# Reading a Nanobody Interface, One Edit at a Time

The target is the bacterial enzyme pyrimidine/purine nucleoside phosphorylase, possibly shown as a single domain. The binder is a nanobody, a small one-domain antibody fragment whose loops CDR1, CDR2 and CDR3 usually do most of the gripping. Residues are numbered sequentially along each chain shown.

Everything here is computed, not measured: the structures are models, and each outcome is a prediction of binding taken from how the model rates the interface.

Target sequence: MLFSDGTKKTLGIILPGKYSFGTAEKEHMEILGGVLKTLLPGESEWRAFAEGQAFEVAANSRFECEAEGVCDYCCSYIAE

Starting binder sequence: QVQLVESGGGVVQAGGSLRLSCAASGSLSEDDLVAWYRQAPGNVRRLVAAIRIADGEANYEDSVRGRFTISRDNAENTVSLQMNSLKPEDTAIYYCNVFRYYGGIVRYVVSWGQGTQVTVSS

In the starting model, the binder's CDR3 runs alongside a target strand. The backbones of binder Gly104, Val106 and Tyr108 hydrogen-bond with the backbones of target Leu15, Ile13 and Leu11. Around this seam, binder Leu33, Leu47, Phe99 and Ile105 pack on mostly hydrophobic target residues, while binder Arg46 forms a salt bridge with target Glu51.

Each round edits the baseline, meaning the best design so far. Try to guess each answer before reading it.

## Round 1: Phe99 to Ser, Gly104 to Ile, Ile105 to Leu, Tyr108 to Arg

Suppose someone swapped in all four of these CDR3 edits. Would that be an upgrade for predicted binding? In the baseline, Phe99 packs on target Ile13, and Ile105 on target Ile14, Tyr19 and Phe21. Gly104 and Tyr108 pair through their backbones with target Leu15 and Leu11.

Prediction: No, a downgrade, and the starting design remains the baseline. The model finds no reliable placement for the variant, so its contacts can't be read. Small, polar Ser probably offers Ile13 less than Phe does, but four edits together hide the share of each.

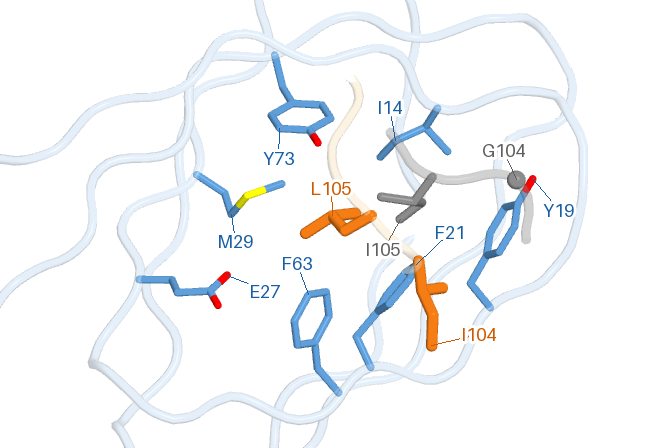
Binder edits Ile105 to Leu and Gly104 to Ile, with old side chains gray, new ones orange and target residues, including Ile14, Tyr19 and Phe21, blue. In every panel, a dashed line is a polar contact in that particular model; only those that persist from model to model count as bonds in the text.

## Round 2: Leu33 to Phe

Does changing Leu33 to Phe strengthen the binder's predicted hold on the target? Leu33 sits in CDR1 and packs on target Ile13 and Leu15.

Prediction: No, predicted binding gets weaker, so Leu33 stays. The variant's pose is too uncertain to show what Phe33 touches. Phe is also hydrophobic, so its larger size may be the problem.

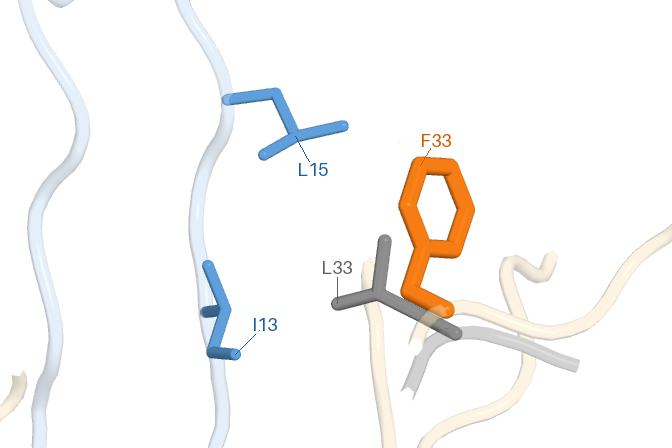
Binder edit Leu33 to Phe beside target Ile13 and Leu15.

## Round 3: Val106 to Ala, Arg107 to Glu

Do these two CDR3 edits bring about stronger predicted binding than that of the baseline? Val106 pairs with the backbone of target Ile13, and its backbone also hydrogen-bonds to target Tyr73. Arg107 forms a salt bridge with target Glu27 and hydrogen bonds to target Tyr73 and Tyr77.

Prediction: Yes, stronger predicted binding results, and both edits join the baseline. Ala106 keeps the backbone pairing with Ile13, but its bond to Tyr73 is gone. Glu107 only grazes target Thr10, Leu11, Gly12, Tyr73 and Tyr77. The contacts shrink, so they don't explain the gain, and the two edits can't be separated.

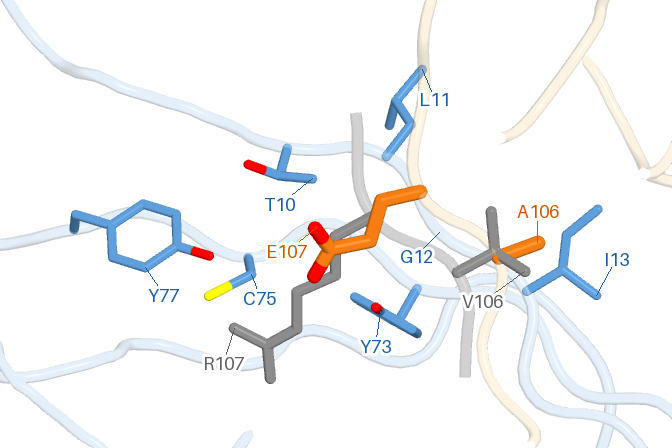
Binder edits Arg107 to Glu and Val106 to Ala near target Ile13, Tyr73 and Tyr77.

## Round 4: Phe99 to Pro

Should we expect Phe99 to Pro to boost predicted binding? In the current baseline, Phe99 packs on target Leu11 and Ile13.

Prediction: No, expect a decline; Phe99 stays. Pro99 makes no lasting contact with the target. Elsewhere, binder Arg46 now packs on target Leu32 and hydrogen-bonds to its backbone, and the backbone of binder Leu47 bonds to target Asp72, while binder Asn59 loses target Pro16. The likely cost is the aromatic ring, which Pro cannot replace.

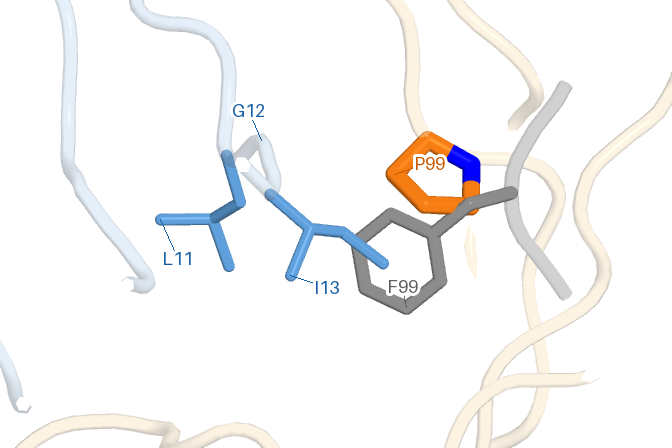
Binder edit Phe99 to Pro near target Leu11, Gly12 and Ile13.

## Round 5: Glu30 to Asp, Tyr101 to Leu

Classify the effect of this pair on predicted interface affinity: enhancing, neutral, or detrimental? Glu30, in CDR1, has no lasting target contact. Tyr101, in CDR3, packs on target Leu15.

Prediction: Neutral, and the baseline is unchanged. Asp30 is still clear of the target, and Leu101 touches Leu15 only lightly. Leu is hydrophobic too, which may be enough at this spot.

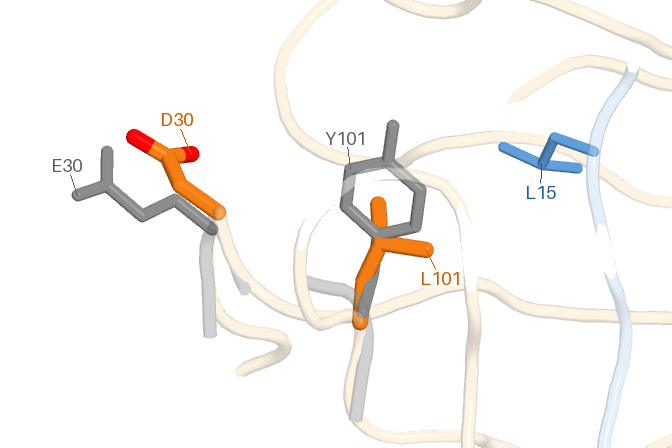
Binder edits Tyr101 to Leu and Glu30 to Asp, with target Leu15.

## Round 6: Ala35 to Phe, Asn59 to Phe, Phe99 to Leu, Gly104 to Lys

How does this four-edit variant stack up against the baseline on predicted binding? Ala35, in CDR1, brushes target Ile13. Asn59, in CDR2, packs on target Pro16 and Val70. Phe99 packs on target Leu11 and Ile13, and Gly104 pairs with the backbone of target Leu15.

Prediction: Far behind it; none of the four is kept. No trustworthy pose emerges, so new contacts are unknown. Three of the edits add considerable bulk, which may crowd the interface, though none is tested alone here.

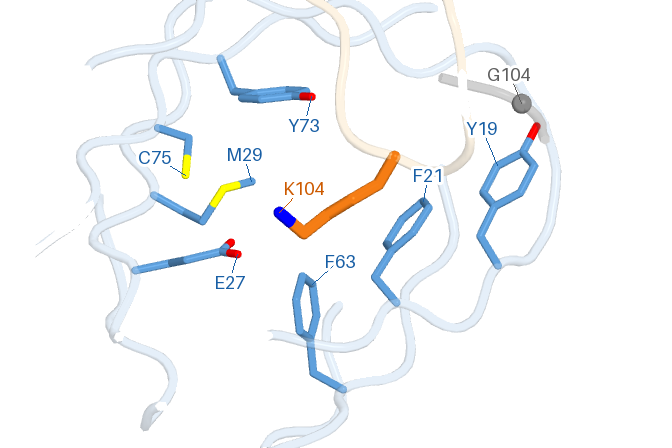
Binder edit Gly104 to Lys, the variant laid onto the earlier design's pose, near target Tyr19, Phe21 and Tyr73.

## Round 7: Phe99 to Leu, Tyr101 to Leu, Gly104 to Tyr, Ala106 to Val

Suppose someone swapped in these four CDR3 edits. Would that be an upgrade for predicted binding? Phe99 packs on target Leu11 and Ile13, and Tyr101 on target Leu15. Gly104 and Ala106 pair through their backbones with target Leu15 and Ile13.

Prediction: No, a large downgrade; the baseline holds. The model is unsure how this variant docks. Replacing Gly104, which has no side chain, with bulky Tyr is one plausible cause, but the edits are not isolated.

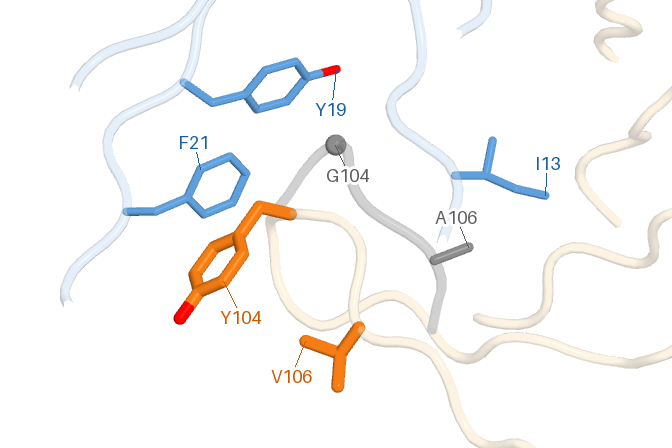
Binder edits Gly104 to Tyr and Ala106 to Val near target Ile13, Tyr19 and Phe21.

## Round 8: Leu33 to Arg, Phe99 to Leu, Gly103 to Pro, Ile105 to Leu

Does this set strengthen the binder's predicted hold on the target? Leu33 packs on target Ile13 and Leu15, and Phe99 on target Leu11 and Ile13. Gly103 skims target Tyr19 and Phe21, while Ile105 packs on target Ile14 and Phe21.

Prediction: No, predicted binding gets much weaker, and all four edits are dropped. Again the pose can't be trusted. Arg33 would bring a charge to a hydrophobic patch, a likely but unproven part of the loss.

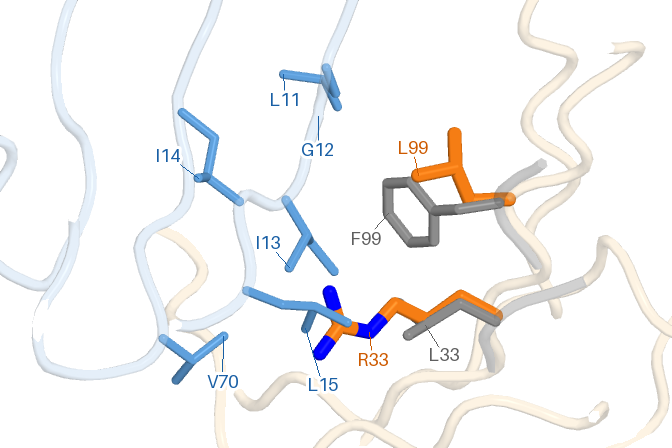
Binder edits Leu33 to Arg and Phe99 to Leu, the variant laid onto the earlier design's pose, near target Leu11, Ile13 and Leu15.

## Round 9: Tyr108 to Leu

Does Tyr108 to Leu bring about stronger predicted binding than that of the baseline? Tyr108, late in CDR3, pairs with the backbone of target Leu11, with no side-chain packing listed.

Prediction: Yes, much stronger predicted binding results, and Leu108 enters the baseline. It keeps the backbone pairing and now also packs on Leu11. Binder Tyr37 gains packing and a hydrogen bond with target Asp72. The likely reason is that a hydrophobic side chain suits Leu11.

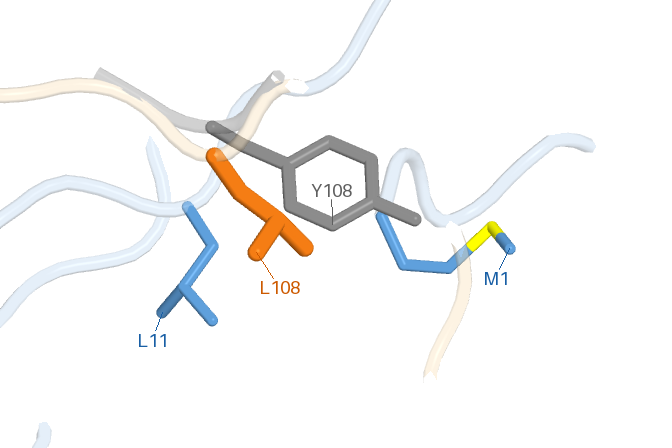
Binder edit Tyr108 to Leu near target Met1 and Leu11.

## Round 10: Leu108 to Met, Val110 to Ser

Should we expect this pair to boost predicted binding? Leu108 pairs with and packs on target Leu11. Val110, also in CDR3, has no lasting target contact.

Prediction: No, expect no real change; the baseline keeps Leu108 and Val110. Met108 preserves both contacts with Leu11, and Ser110 still touches nothing. Binder Arg52 gains target Leu15 and binder Ile105 gains target Tyr73, while binder Leu33 loses target Ile13 and binder Tyr37 its packing on target Asp72. Met is hydrophobic like Leu, which fits the even result.

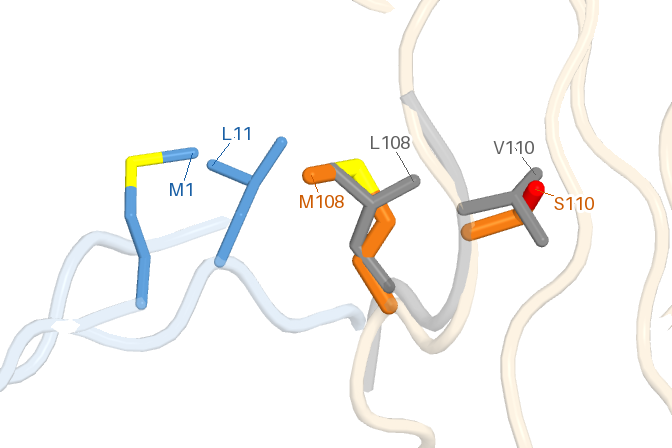
Binder edits Leu108 to Met and Val110 to Ser, with target Met1 and Leu11.

## Round 11: Arg52 to Asn, Ala106 to Val

Classify the effect of this pair on predicted interface affinity: enhancing, neutral, or detrimental? Arg52, in CDR2, lightly touches target Leu15. Ala106 pairs with the backbone of target Ile13.

Prediction: Strongly detrimental; neither edit is kept. The variant has no dependable pose. Val's extra bulk at 106 may be unwelcome, but the Arg52 edit could equally be responsible.

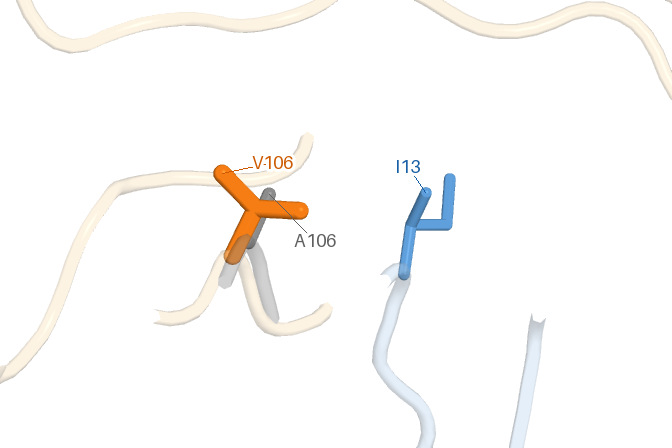
Binder edit Ala106 to Val beside target Ile13.

## Round 12: Phe99 to Leu, Gly104 to Ser

How does this CDR3 variant stack up against the baseline on predicted binding? Phe99 packs on target Leu11 and Ile13, and Gly104 pairs with the backbone of target Leu15.

Prediction: Far behind it, so Phe99 and Gly104 remain. Leu99 packs on target Gly12 and Ile13. Ser104 packs on target Tyr19 and Phe21, but the pairing with Leu15 disappears. Binder Arg46 gains a hydrogen bond to the backbone of target Leu32; binder Tyr37 loses target Asp72, and binder Tyr101 loses target Leu15. The lost backbone pairing probably matters, though the edits come together.

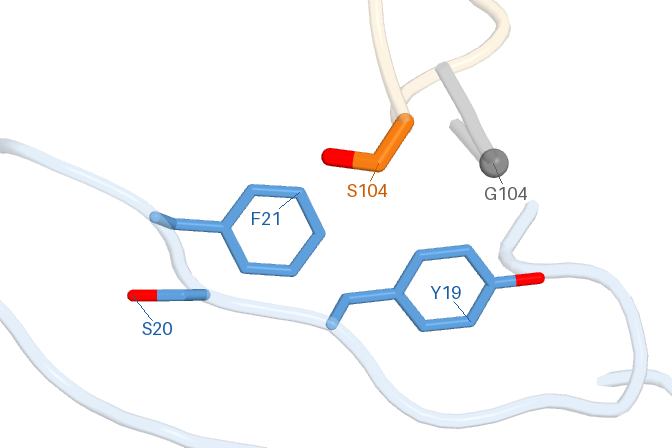
Binder edit Gly104 to Ser near target Tyr19, Ser20 and Phe21.

## Round 13: Tyr102 to His

Suppose someone swapped in His for Tyr102. Would that be an upgrade for predicted binding? Tyr102 is in CDR3 but has no lasting contact with the target.

Prediction: No, more of a wash, and Tyr102 stays in the baseline. His102 makes no lasting contact either, so there is little at the interface for the edit to alter.

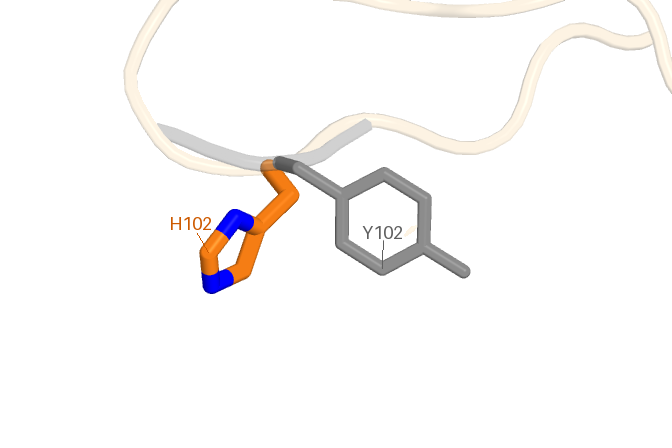
Binder edit Tyr102 to His, with no target residue close enough to be drawn.

## Round 14: Leu33 to Pro

Does Leu33 to Pro strengthen the binder's predicted hold on the target? Leu33 packs on target Ile13 and Leu15.

Prediction: No, predicted binding gets much weaker; Leu33 stays. Pro33 still packs on Ile13 but loses Leu15. Binder Arg52 picks up Leu15 and binder Ala106 packs on Ile13, while binder Tyr37 no longer packs on target Asp72. Pro's smaller side chain may simply cover less of the patch.

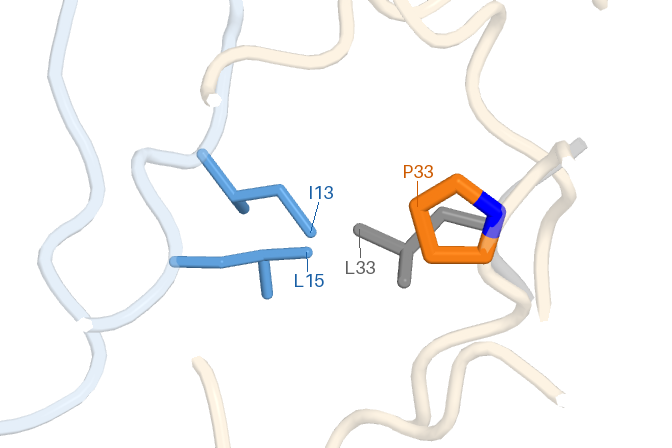
Binder edit Leu33 to Pro beside target Ile13 and Leu15.

## Round 15: Leu33 to Gly, Glu107 to Asp

Does this pair bring about stronger predicted binding than that of the baseline? Leu33 packs on target Ile13 and Leu15, and Glu107 now packs on target Thr10.

Prediction: No, predicted binding weakens greatly, and the baseline stands. No contacts can be read from the unsettled pose. Gly33 has no side chain to cover the hydrophobic patch, a likely cause, although the Glu107 edit is not ruled out.

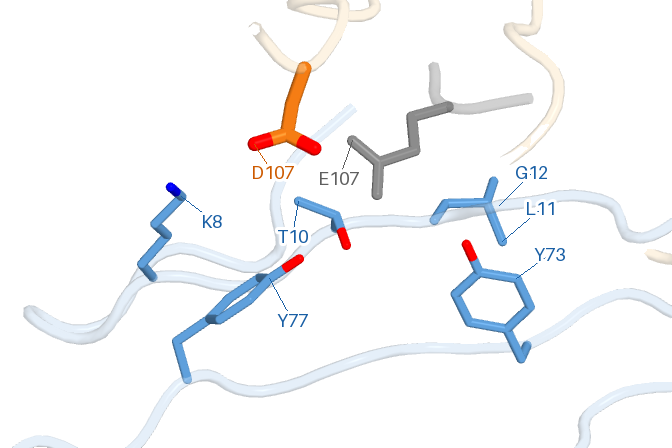
Binder edit Glu107 to Asp, the variant laid onto the earlier design's pose, near target Thr10, Tyr73 and Tyr77.

## Round 16: Asn59 to Arg

Should we expect Asn59 to Arg to boost predicted binding? Asn59 packs on target Pro16 and Val70.

Prediction: No, expect a steep decline; Asn59 stays. Arg59 still packs on both residues. Binder Ile105 and Glu107 gain contacts with target Tyr73, while binder Leu33 loses target Ile13 and binder Tyr37 its packing on target Asp72. These modest shifts don't clearly explain so large a drop; Arg's size and charge may be a poor match here.

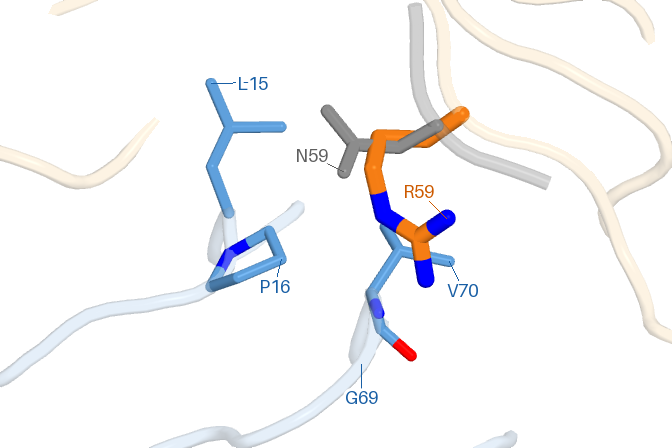
Binder edit Asn59 to Arg near target Pro16 and Val70.

## Round 17: Leu33 to Phe, Arg52 to Leu, Asn59 to Asp, Ser111 to Tyr

Classify the effect of this set on predicted interface affinity: enhancing, neutral, or detrimental? Leu33 packs on target Ile13 and Leu15, Arg52 brushes Leu15, and Asn59 packs on target Pro16 and Val70. Ser111, in CDR3, has no lasting target contact.

Prediction: Strongly detrimental; no edit is carried forward. The docking is too uncertain to interpret. Asp59 would put a negative charge beside hydrophobic Pro16 and Val70, a possible contributor among four.

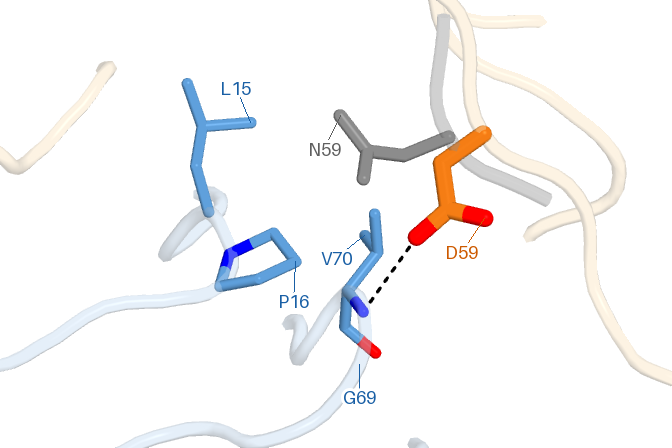
Binder edit Asn59 to Asp near target Pro16 and Val70.

## Round 18: Arg52 to Val, Ala54 to Glu, Tyr101 to Leu, Val110 to Gly

How does this variant stack up against the baseline on predicted binding? Arg52 lightly touches target Leu15, and Tyr101 packs on it. Ala54, in CDR2, and Val110 have no lasting target contact.

Prediction: Ahead of it, and all four edits enter the baseline. Val52 and Leu101 both touch Leu15 lightly, and Glu54 and Gly110 touch nothing lasting. Binder Leu33 loses target Ile13, and binder Tyr37 its packing on target Asp72. The contacts do not explain the gain, and no single edit can claim it.

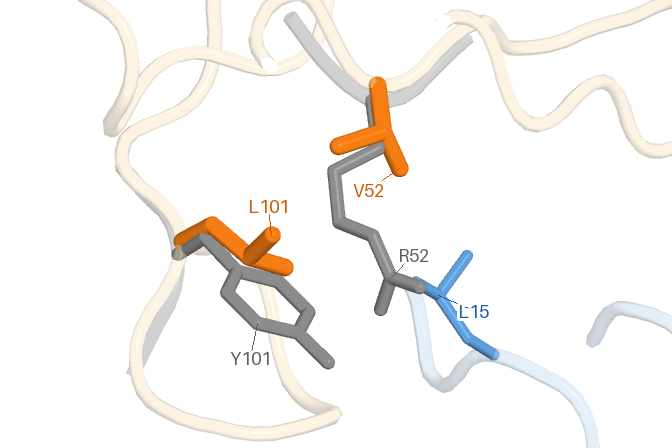
Binder edits Tyr101 to Leu and Arg52 to Val, with target Leu15.

## Round 19: Leu101 to Asp, Gly104 to Ile

Suppose someone swapped in this CDR3 pair. Would that be an upgrade for predicted binding? Leu101 lightly touches target Leu15, and Gly104 pairs with the backbone of Leu15.

Prediction: No, a downgrade; the baseline keeps Leu101 and Gly104. Asp101 has no lasting contact, and Ile104 packs on target Tyr19 and Phe21 while the pairing with Leu15 is lost. Together the edits remove the modelled contacts with Leu15 at these two positions, which probably explains the result.

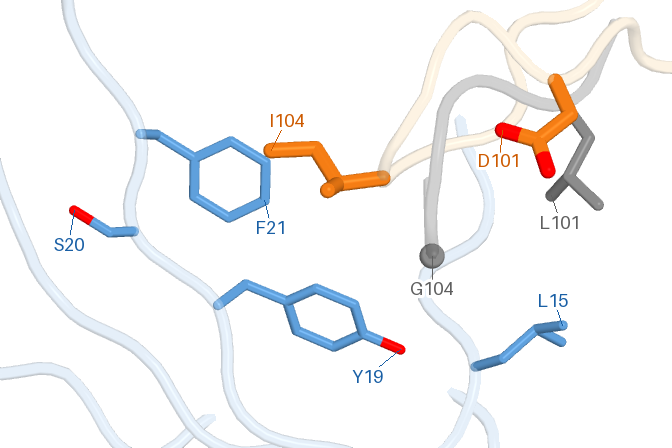
Binder edits Gly104 to Ile and Leu101 to Asp near target Leu15, Tyr19 and Phe21.

## The Final Design

The best design is the one from Round 18, predicted to bind far better than the start. It carries Val52, Glu54, Leu101, Ala106, Glu107, Leu108 and Gly110.

Final binder sequence: QVQLVESGGGVVQAGGSLRLSCAASGSLSEDDLVAWYRQAPGNVRRLVAAIVIEDGEANYEDSVRGRFTISRDNAENTVSLQMNSLKPEDTAIYYCNVFRLYGGIAELVGSWGQGTQVTVSS

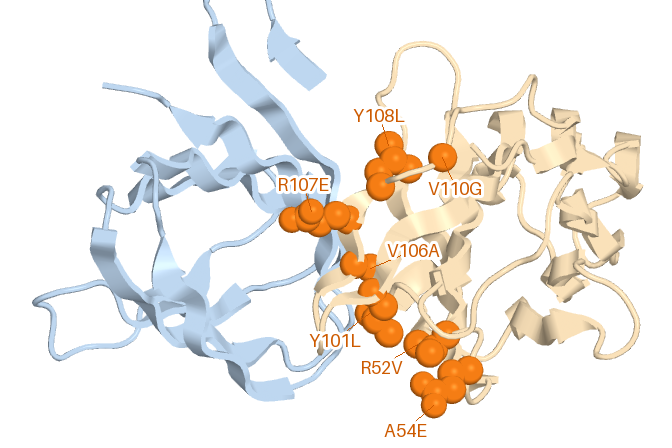
The whole final complex, with the target pale blue, the binder pale orange and the side chains that differ from the start shown as orange spheres.

## What This Target Wants from a Binder

The predictions favor a CDR3 that pairs with the target strand through its backbone, at binder positions 104, 106 and 108, with hydrophobic side chains around that seam.

Position 108 gives the clearest lesson: Leu, tested alone, brings a large predicted gain, probably by packing on target Leu11, and Met seems to serve about as well. Position 33 favors Leu against target Ile13 and Leu15. Phe and Pro each lose there alone, and Arg and Gly lose in company. Position 99 favors Phe; Pro loses alone, and Ser and Leu appear only in losing combinations.

Gly looks best at 104, since every larger replacement sits in a losing set, though never alone. Asn looks best at 59: Arg fails alone, and Phe and Asp fail in groups. Ala106 and Glu107 arrive together in a predicted gain, so their separate worth is unknown. Leu is acceptable at 101, while Asp there shares in a loss.

Positions 30, 102 and 110 make no lasting contact and tolerate the changes tried. Binder Arg46, with its salt bridge to target Glu51, and binder Leu47, on target Ile13, Val70 and Asp72, persist in the final model but are never edited, so keeping them is sensible yet untested.

What to avoid, on these predictions, is charge or lost side-chain cover at 33, loss of the aromatic ring at 99, and added bulk at 104.